Substitutions in a minibinder against a helix-turn-helix protein

The target is a helix-turn-helix protein from Candidatus Aquiluna sp. UB-MaderosW2red, or possibly one domain of it. Its site combines a short strand, the loop before it and a helical surface with both hydrophobic and charged residues.

Target sequence: MTDPHVRNRIKLMPNQTLQQIIDAMTPLQRLALHNEHQWMEMLDSLIHMREAAGVSQEDLGRVCGVSQASISQLESSNSNPTIRRLLSHALSVGAKITITVEHGGVPMNYETVTIPVRSSKPGPKPKPARMQ

Starting binder, 79 residues: MKLKFDVTREDDSVVTVTSDKASITMSKDGLAVNLDPDADEELEAILQYLKDNYKNFGISPDDFEEQAKILKIIYRLLQ

The two are predicted to dock like this:
Amino acid sequence: MTDPHVRNRIKLMPNQTLQQIIDAMTPLQRLALHNEHQWMEMLDSLIHMREAAGVSQEDLGRVCGVSQASISQLESSNSNPTIRRLLSHALSVGAKITITVEHGGVPMNYETVTIPVRSSKPGPKPKPARMQ
Amino acid sequence: MKLKFDVTREDDSVVTVTSDKASITMSKDGLAVNLDPDADEELEAILQYLKDNYKNFGISPDDFEEQAKILKIIYRLLQ
């Protein structure tokens, strides 16, 4: 027995190049892509700084008081640490973080817009830590 | 590892890696994709295979890494 709703959510995108997918995005989707790309660039920079120092994930875990698996997860493409955890990690590799926030140039109609969020997965929903 | 890939090469510079829920074609023009909504593990596995083998297909390591990064983000955002 098959659930019609499960069956209907497949095959949204035919075989497309990345450029074709990007060209079809709304301005809000492109802003979301930009922000996520900046996040991944920061993770890559932190990884590079650790590697340039010749420090393994295991060695860094020892220095930070966490497991090697915790370092590996933070460095992964799916990383979603708390802000406090990120700052501690950045210090451990000697990184200086500078954050600039600008208006993204997308007109917002708050009566109709829905902000994209991570796809649902079962379990507690993490939230960014409040900075207080 | 439980994932099975069908790897098809055309013209020695184009590869398509296909699994049950994902298909990625890599060429000098970049990545082209066909992804089902629940393809998270397959996407990551195919990209790792291509990372280990990209030199055979004429894409620079920097270009591959950039396009793989963008693809992962797009998959996360667009479902």

All structures here are computed, and every verdict on binding rests on a prediction, with nothing measured.

Initially, binder strand 4 pairs with the target backbone at Gln16 and Leu18. Binder helix 2 covers target Leu18, Ile21, Leu33 and Met40 and forms salt bridges with nearby acidic residues. Each mutant is built on the best design so far and compared with it, and only improvements carry forward.

The first mutant combines D36M and Q67V. Binder loop residue Asp36 grazes target Ile10, while Gln67 in helix 2 rests on target Leu18. The modelled interface deteriorates. Neither new residue keeps a steady contact. Valine may be too short to reach the leucine, though either substitution could be responsible.

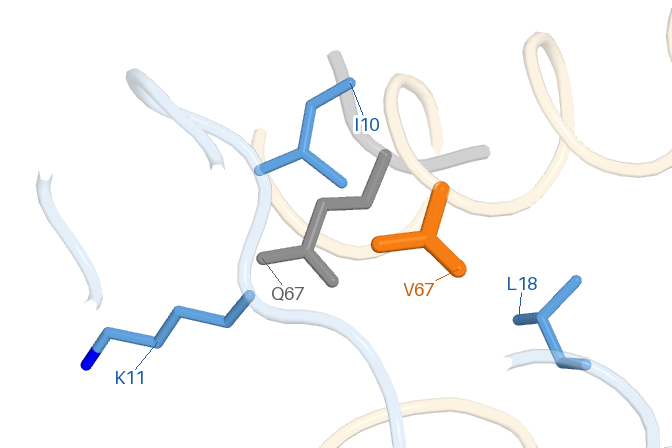
Q67V near target Ile10, Lys11 and Leu18, with the old side chain gray, the new one orange and target residues blue. These views use one predicted model apiece and draw its polar contacts as dashes; the text counts only contacts that most of the models share.

Next come S19A and P37E. Binder Ser19, in strand 2, has no steady target contact, and loop residue Pro37 leans on target Ile10. The prediction is about level. Glutamate gives up that contact while binder Asn34 gains hydrogen bonds to target Asn15, perhaps offsetting the loss.

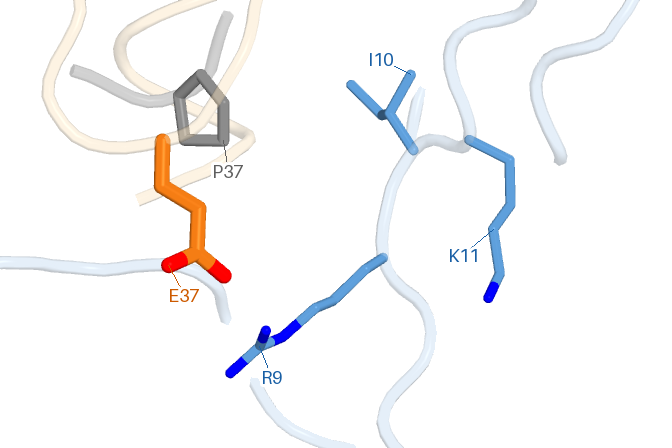
P37E beside target Arg9, Ile10 and Lys11.

D38Y replaces a binder loop aspartate with no regular target partner. The modelled interface holds steady. Tyrosine lies against target Arg9, but a contact between two loops may be too mobile to add much.

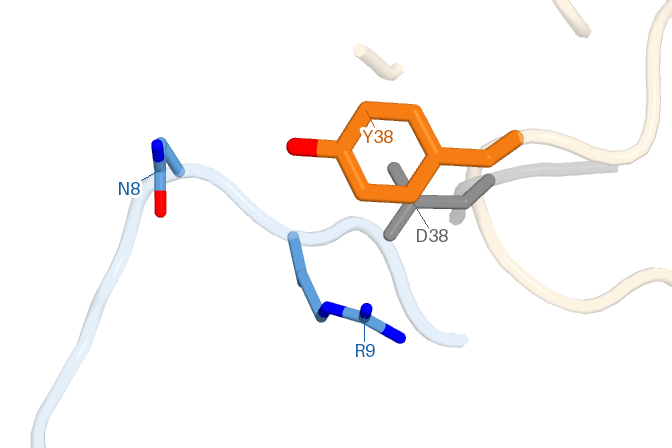
D38Y with target Asn8 and Arg9.

S19A alone changes the strand 2 serine that sits clear of the target. This mutant roughly ties in the prediction. Alanine also stays clear, and new contacts elsewhere, with target Asn15 and Ile10, bring no evident benefit.

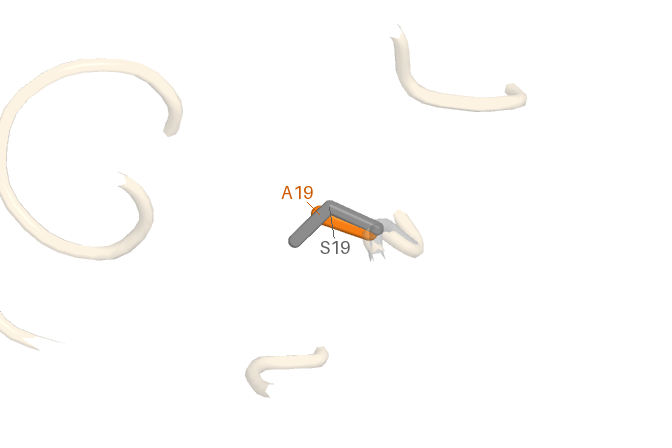
S19A, with the old binder overlaid on the new pose and no target residue close enough to draw.

V33H alters a strand 4 valine whose backbone pairs with target Gln16. It comes out behind in the prediction. Histidine bonds to the backbone of target Asn15 and Gln16 and touches Ile21. Its polar ring probably suits this hydrophobic neighbour less well than valine does.

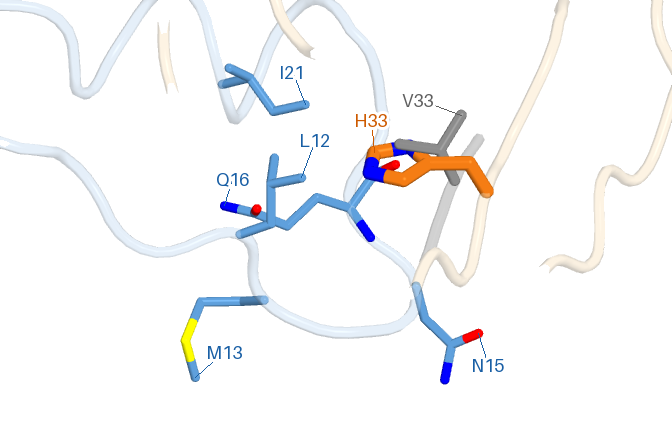
V33H among target Asn15, Gln16 and Ile21.

In helix 2, L71I replaces a leucine touching target Leu18. The modelled interface is about as good as before. Isoleucine keeps the contact, suggesting that either shape serves, while binder Ile74 trades target Met25 for Ile10 and Leu12.

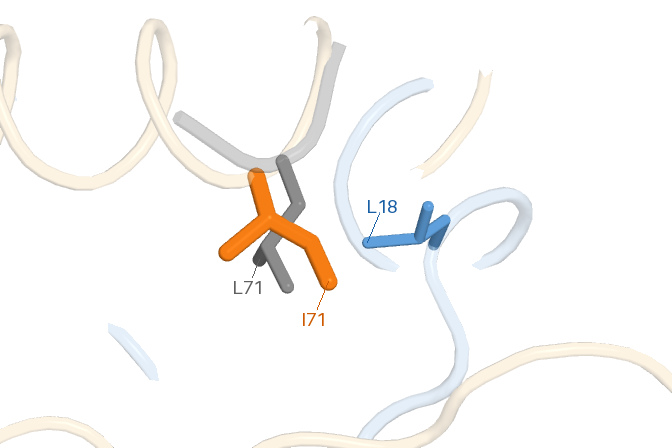
L71I against target Leu18.

E44Y changes a helix 1 glutamate that just brushes target Ser77. The prediction hardly moves. Tyrosine only skims target Ser77 and Asn78, presumably burying little of its ring.

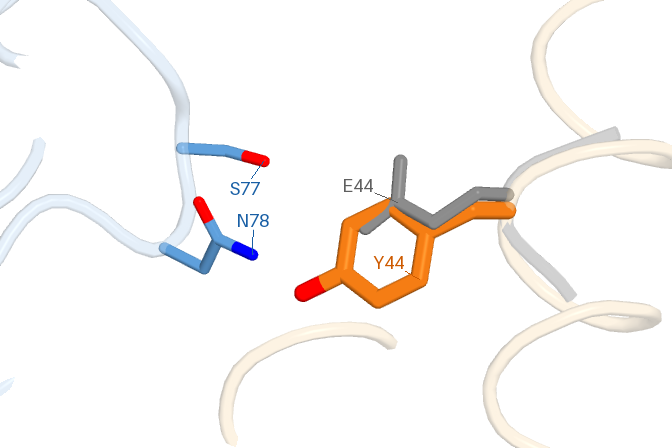
E44Y near target Ser77 and Asn78.

I73W replaces the helix 2 isoleucine seated among target Leu33, Glu36, His37 and Met40. The modelled interface deteriorates sharply, and the binder can no longer be placed reliably. Tryptophan is probably too bulky for this seat.

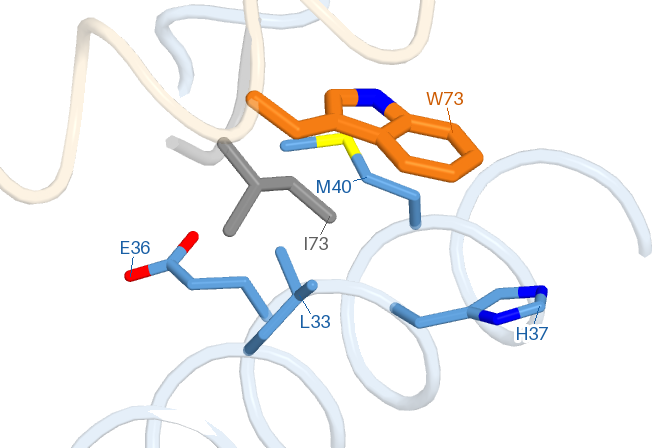
I73W with target Leu33, Glu36, His37 and Met40.

L78M changes a leucine at the end of helix 2 that has no lasting target contact. The modelled interface improves, making this the best design so far. Methionine reaches target Ile10 and Leu12, while binder Leu77 gains a backbone hydrogen bond with target Ile10 and binder Asn34 bonds to target Asn15. The longer, flexible side chain likely helps settle the target loop against the binder.

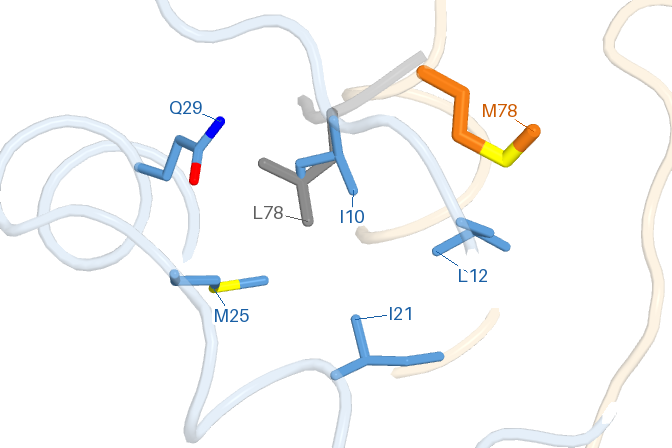
L78M near target Ile10, Leu12, Ile21 and Met25.

M78E then swaps that methionine, lying on target Ile10 and Leu12, for glutamate. The mutant falls behind in the prediction. Glutamate keeps Ile10 but loses Leu12, and the recently gained hydrogen bonds disappear. A charge is probably a poor match for these hydrophobic residues.

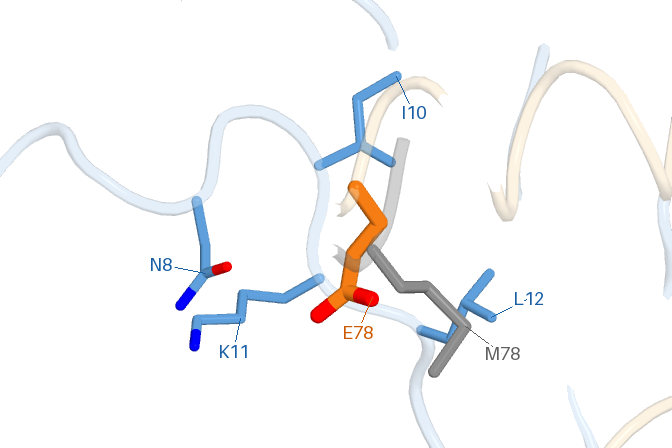
M78E beside target Ile10, Lys11 and Leu12.

L31I alters a strand 4 leucine that both pairs with and presses against target Leu18. The prediction is essentially unchanged. Isoleucine preserves both interactions, plausibly because it is similarly hydrophobic and well suited to strands.

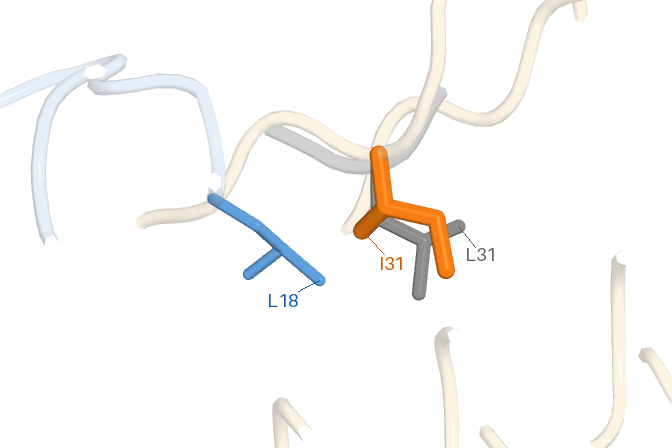
L31I next to target Leu18.

A32E replaces the neighbouring binder alanine, which sits on target Thr17. It comes out far behind in the prediction. Glutamate touches target Asn15 instead, binder Asn34 loses its hold there, and binder Leu31 loses its packing with target Leu18. The long, charged side chain appears to disturb the paired strands.

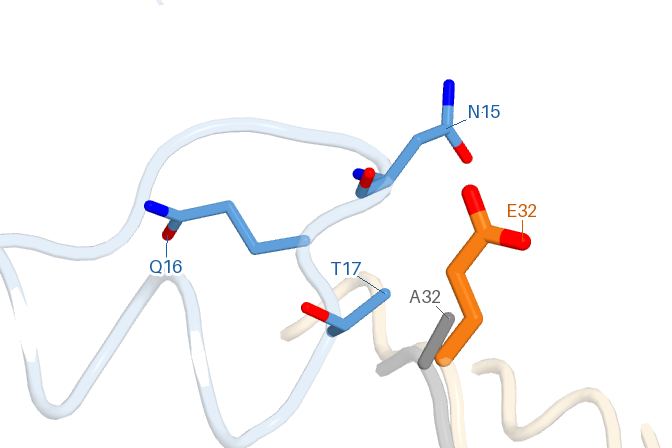
A32E with target Asn15, Gln16 and Thr17.

A32S puts serine at the same spot opposite target Thr17. The modelled interface stays about level. Serine retains the contact, suggesting that some polarity is acceptable if the residue stays small.

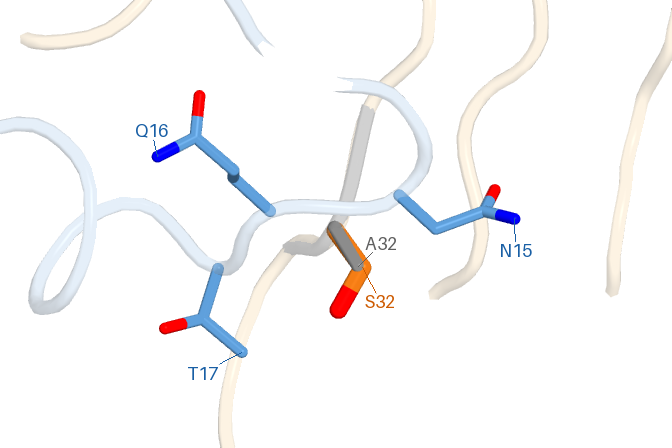
A32S with target Asn15, Gln16 and Thr17.

M1S and Q48E change the binder's first residue and a helix 1 glutamine, neither in steady touch with the target. The pair comes out ahead in the prediction and joins L78M in the best design so far. Neither new residue engages the target, so contacts do not explain the gain, and neither can be credited alone.

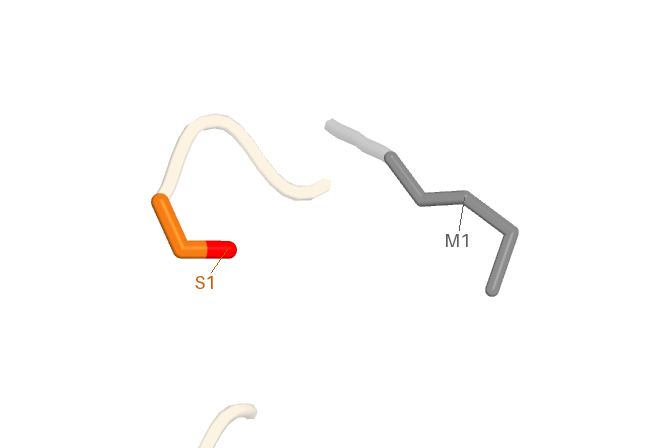
M1S, with the old binder overlaid on the new pose and no target residue within drawing range.

I73H and M78L change the isoleucine facing target Leu33, Glu36, His37 and Met40, and the methionine on target Leu12. The modelled interface deteriorates greatly, leaving no trustworthy placement. Burying a polar histidine may be costly, but the mutant also undoes L78M, so the effects cannot be separated.

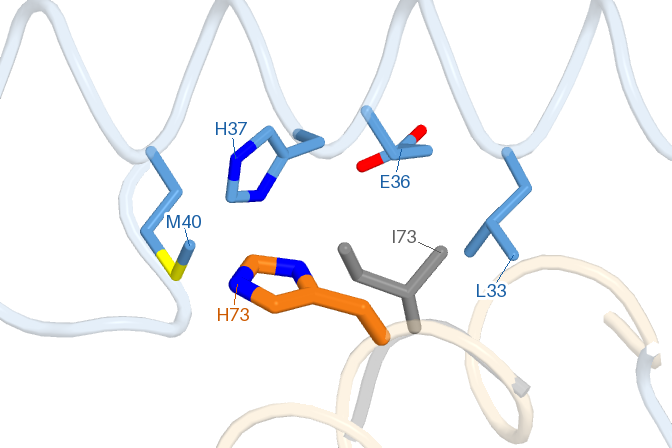
I73H among target Leu33, Glu36, His37 and Met40.

N34Q comes with L77N. Binder Asn34, in strand 4, touches target Pro14 and bonds to Asn15, while binder Leu77, in helix 2, contacts target Ile10, Ala32 and Leu33. The mutant lands far behind in the prediction. Glutamine only grazes the old partners, and asparagine holds none. Lost hydrogen bonds and lost hydrophobic burial could both contribute.

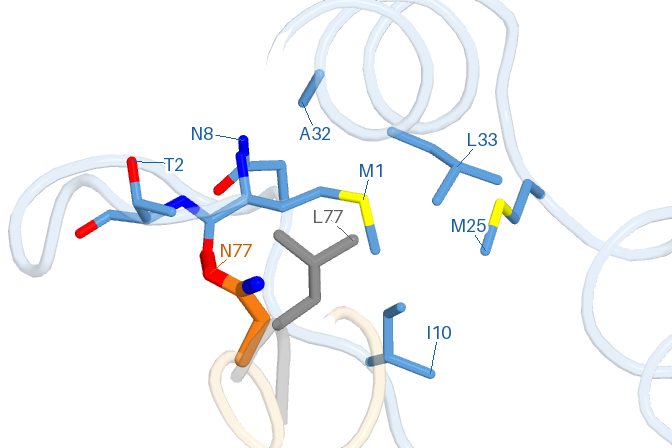
L77N near target Ile10, Ala32 and Leu33.

L31V and I73V shorten the binder side chains on target Leu18 and on the patch around target His37, respectively. The prediction stays much the same. Both valines keep their predecessors' contacts, and binder Lys72 now reaches target Met40. Small adjustments nearby may make up for the lost volume.

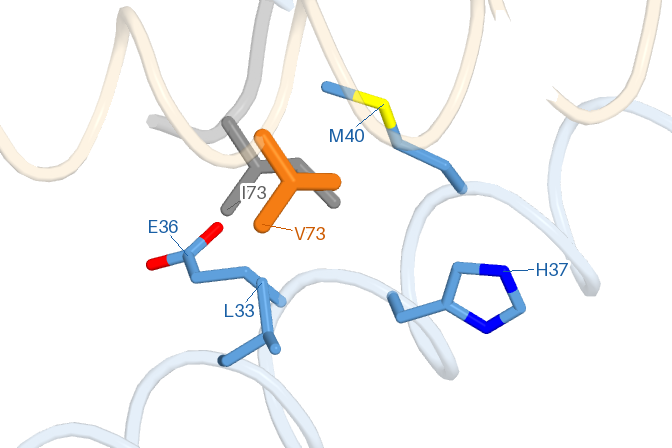
I73V with target Leu33, Glu36, His37 and Met40.

E44I revisits the helix 1 glutamate, now without a steady target contact. The modelled interface deteriorates markedly. Isoleucine makes no steady contact either, yet hydrogen bonds to the backbone of target Ile10 and Asn15 vanish elsewhere. Local contacts do not explain this. Since tyrosine is tolerated in the starting design, isoleucine's branching near the backbone, unfavorable in helices, is a likelier cause than lost charge.

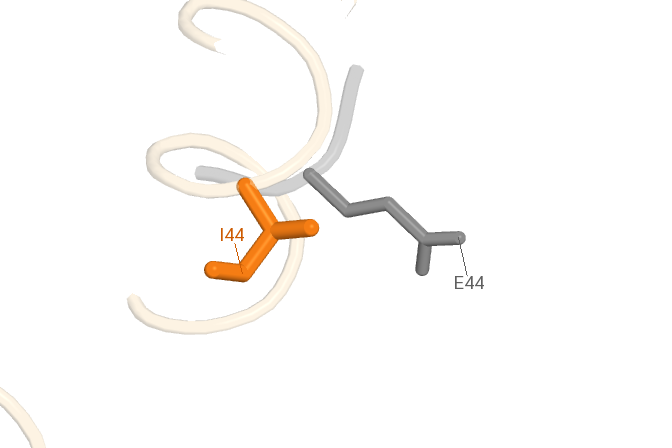
E44I, with no target residue near enough to show.

I73L places an isomer of isoleucine at the position touching target Leu33, Glu36, His37 and Met40. It comes out behind in the prediction. Leucine keeps those partners, but binder Lys69 loses target His37. Given that valine is tolerated, this seat may prefer branching close to the backbone.

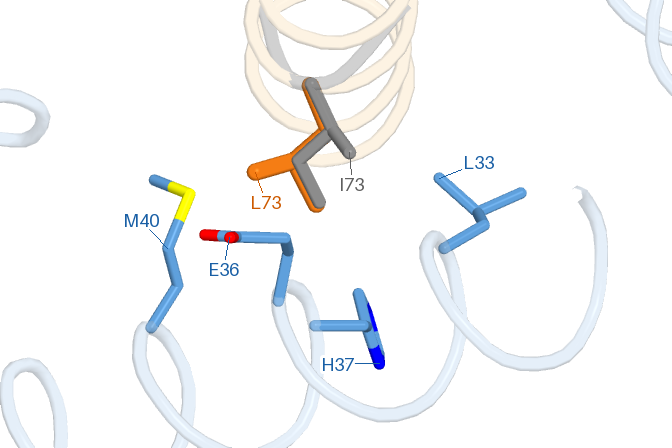
I73L against target Leu33, Glu36, His37 and Met40.

The best design overall carries M1S, Q48E and L78M. It comes out far ahead of the start in the prediction, with a confidently modelled interface.

Final sequence: SKLKFDVTREDDSVVTVTSDKASITMSKDGLAVNLDPDADEELEAILEYLKDNYKNFGISPDDFEEQAKILKIIYRLMQ

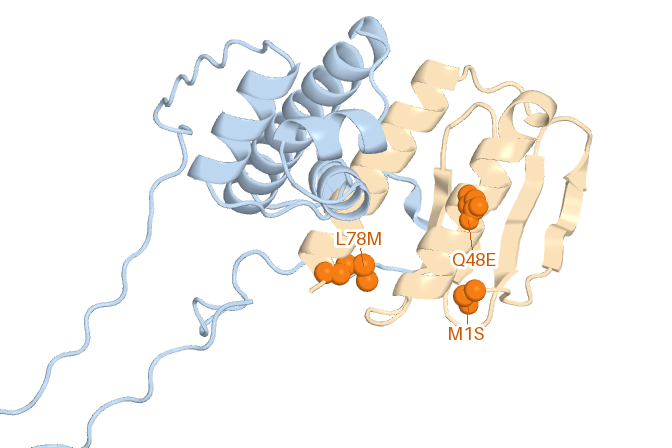
The final complex, with the target pale blue, the binder pale orange and side chains that differ from the start as orange spheres.

Against this target, the predictions favor a binder strand paired with target Asn15 through Leu18, alongside a helix with a hydrophobic face. On the binder strand, they favor an aliphatic residue at 31, small alanine or serine at 32, and valine over histidine at 33. On the helix, they favor isoleucine or valine at 73, leucine or isoleucine at 71, and methionine at 78 to reach the target loop. Binder Asn34 and Leu77 look worth keeping, although they are only changed together.

Binder Ile70 and Ile74 add hydrophobic contact, and Lys69 and Arg76 form salt bridges with target Glu41, Asp44 and Glu36, but none of these binder positions is varied. The predictions disfavor tryptophan, leucine and possibly histidine at 73, glutamate at 32 or 78, and isoleucine at 44, a reminder that positions outside the contact surface can matter too.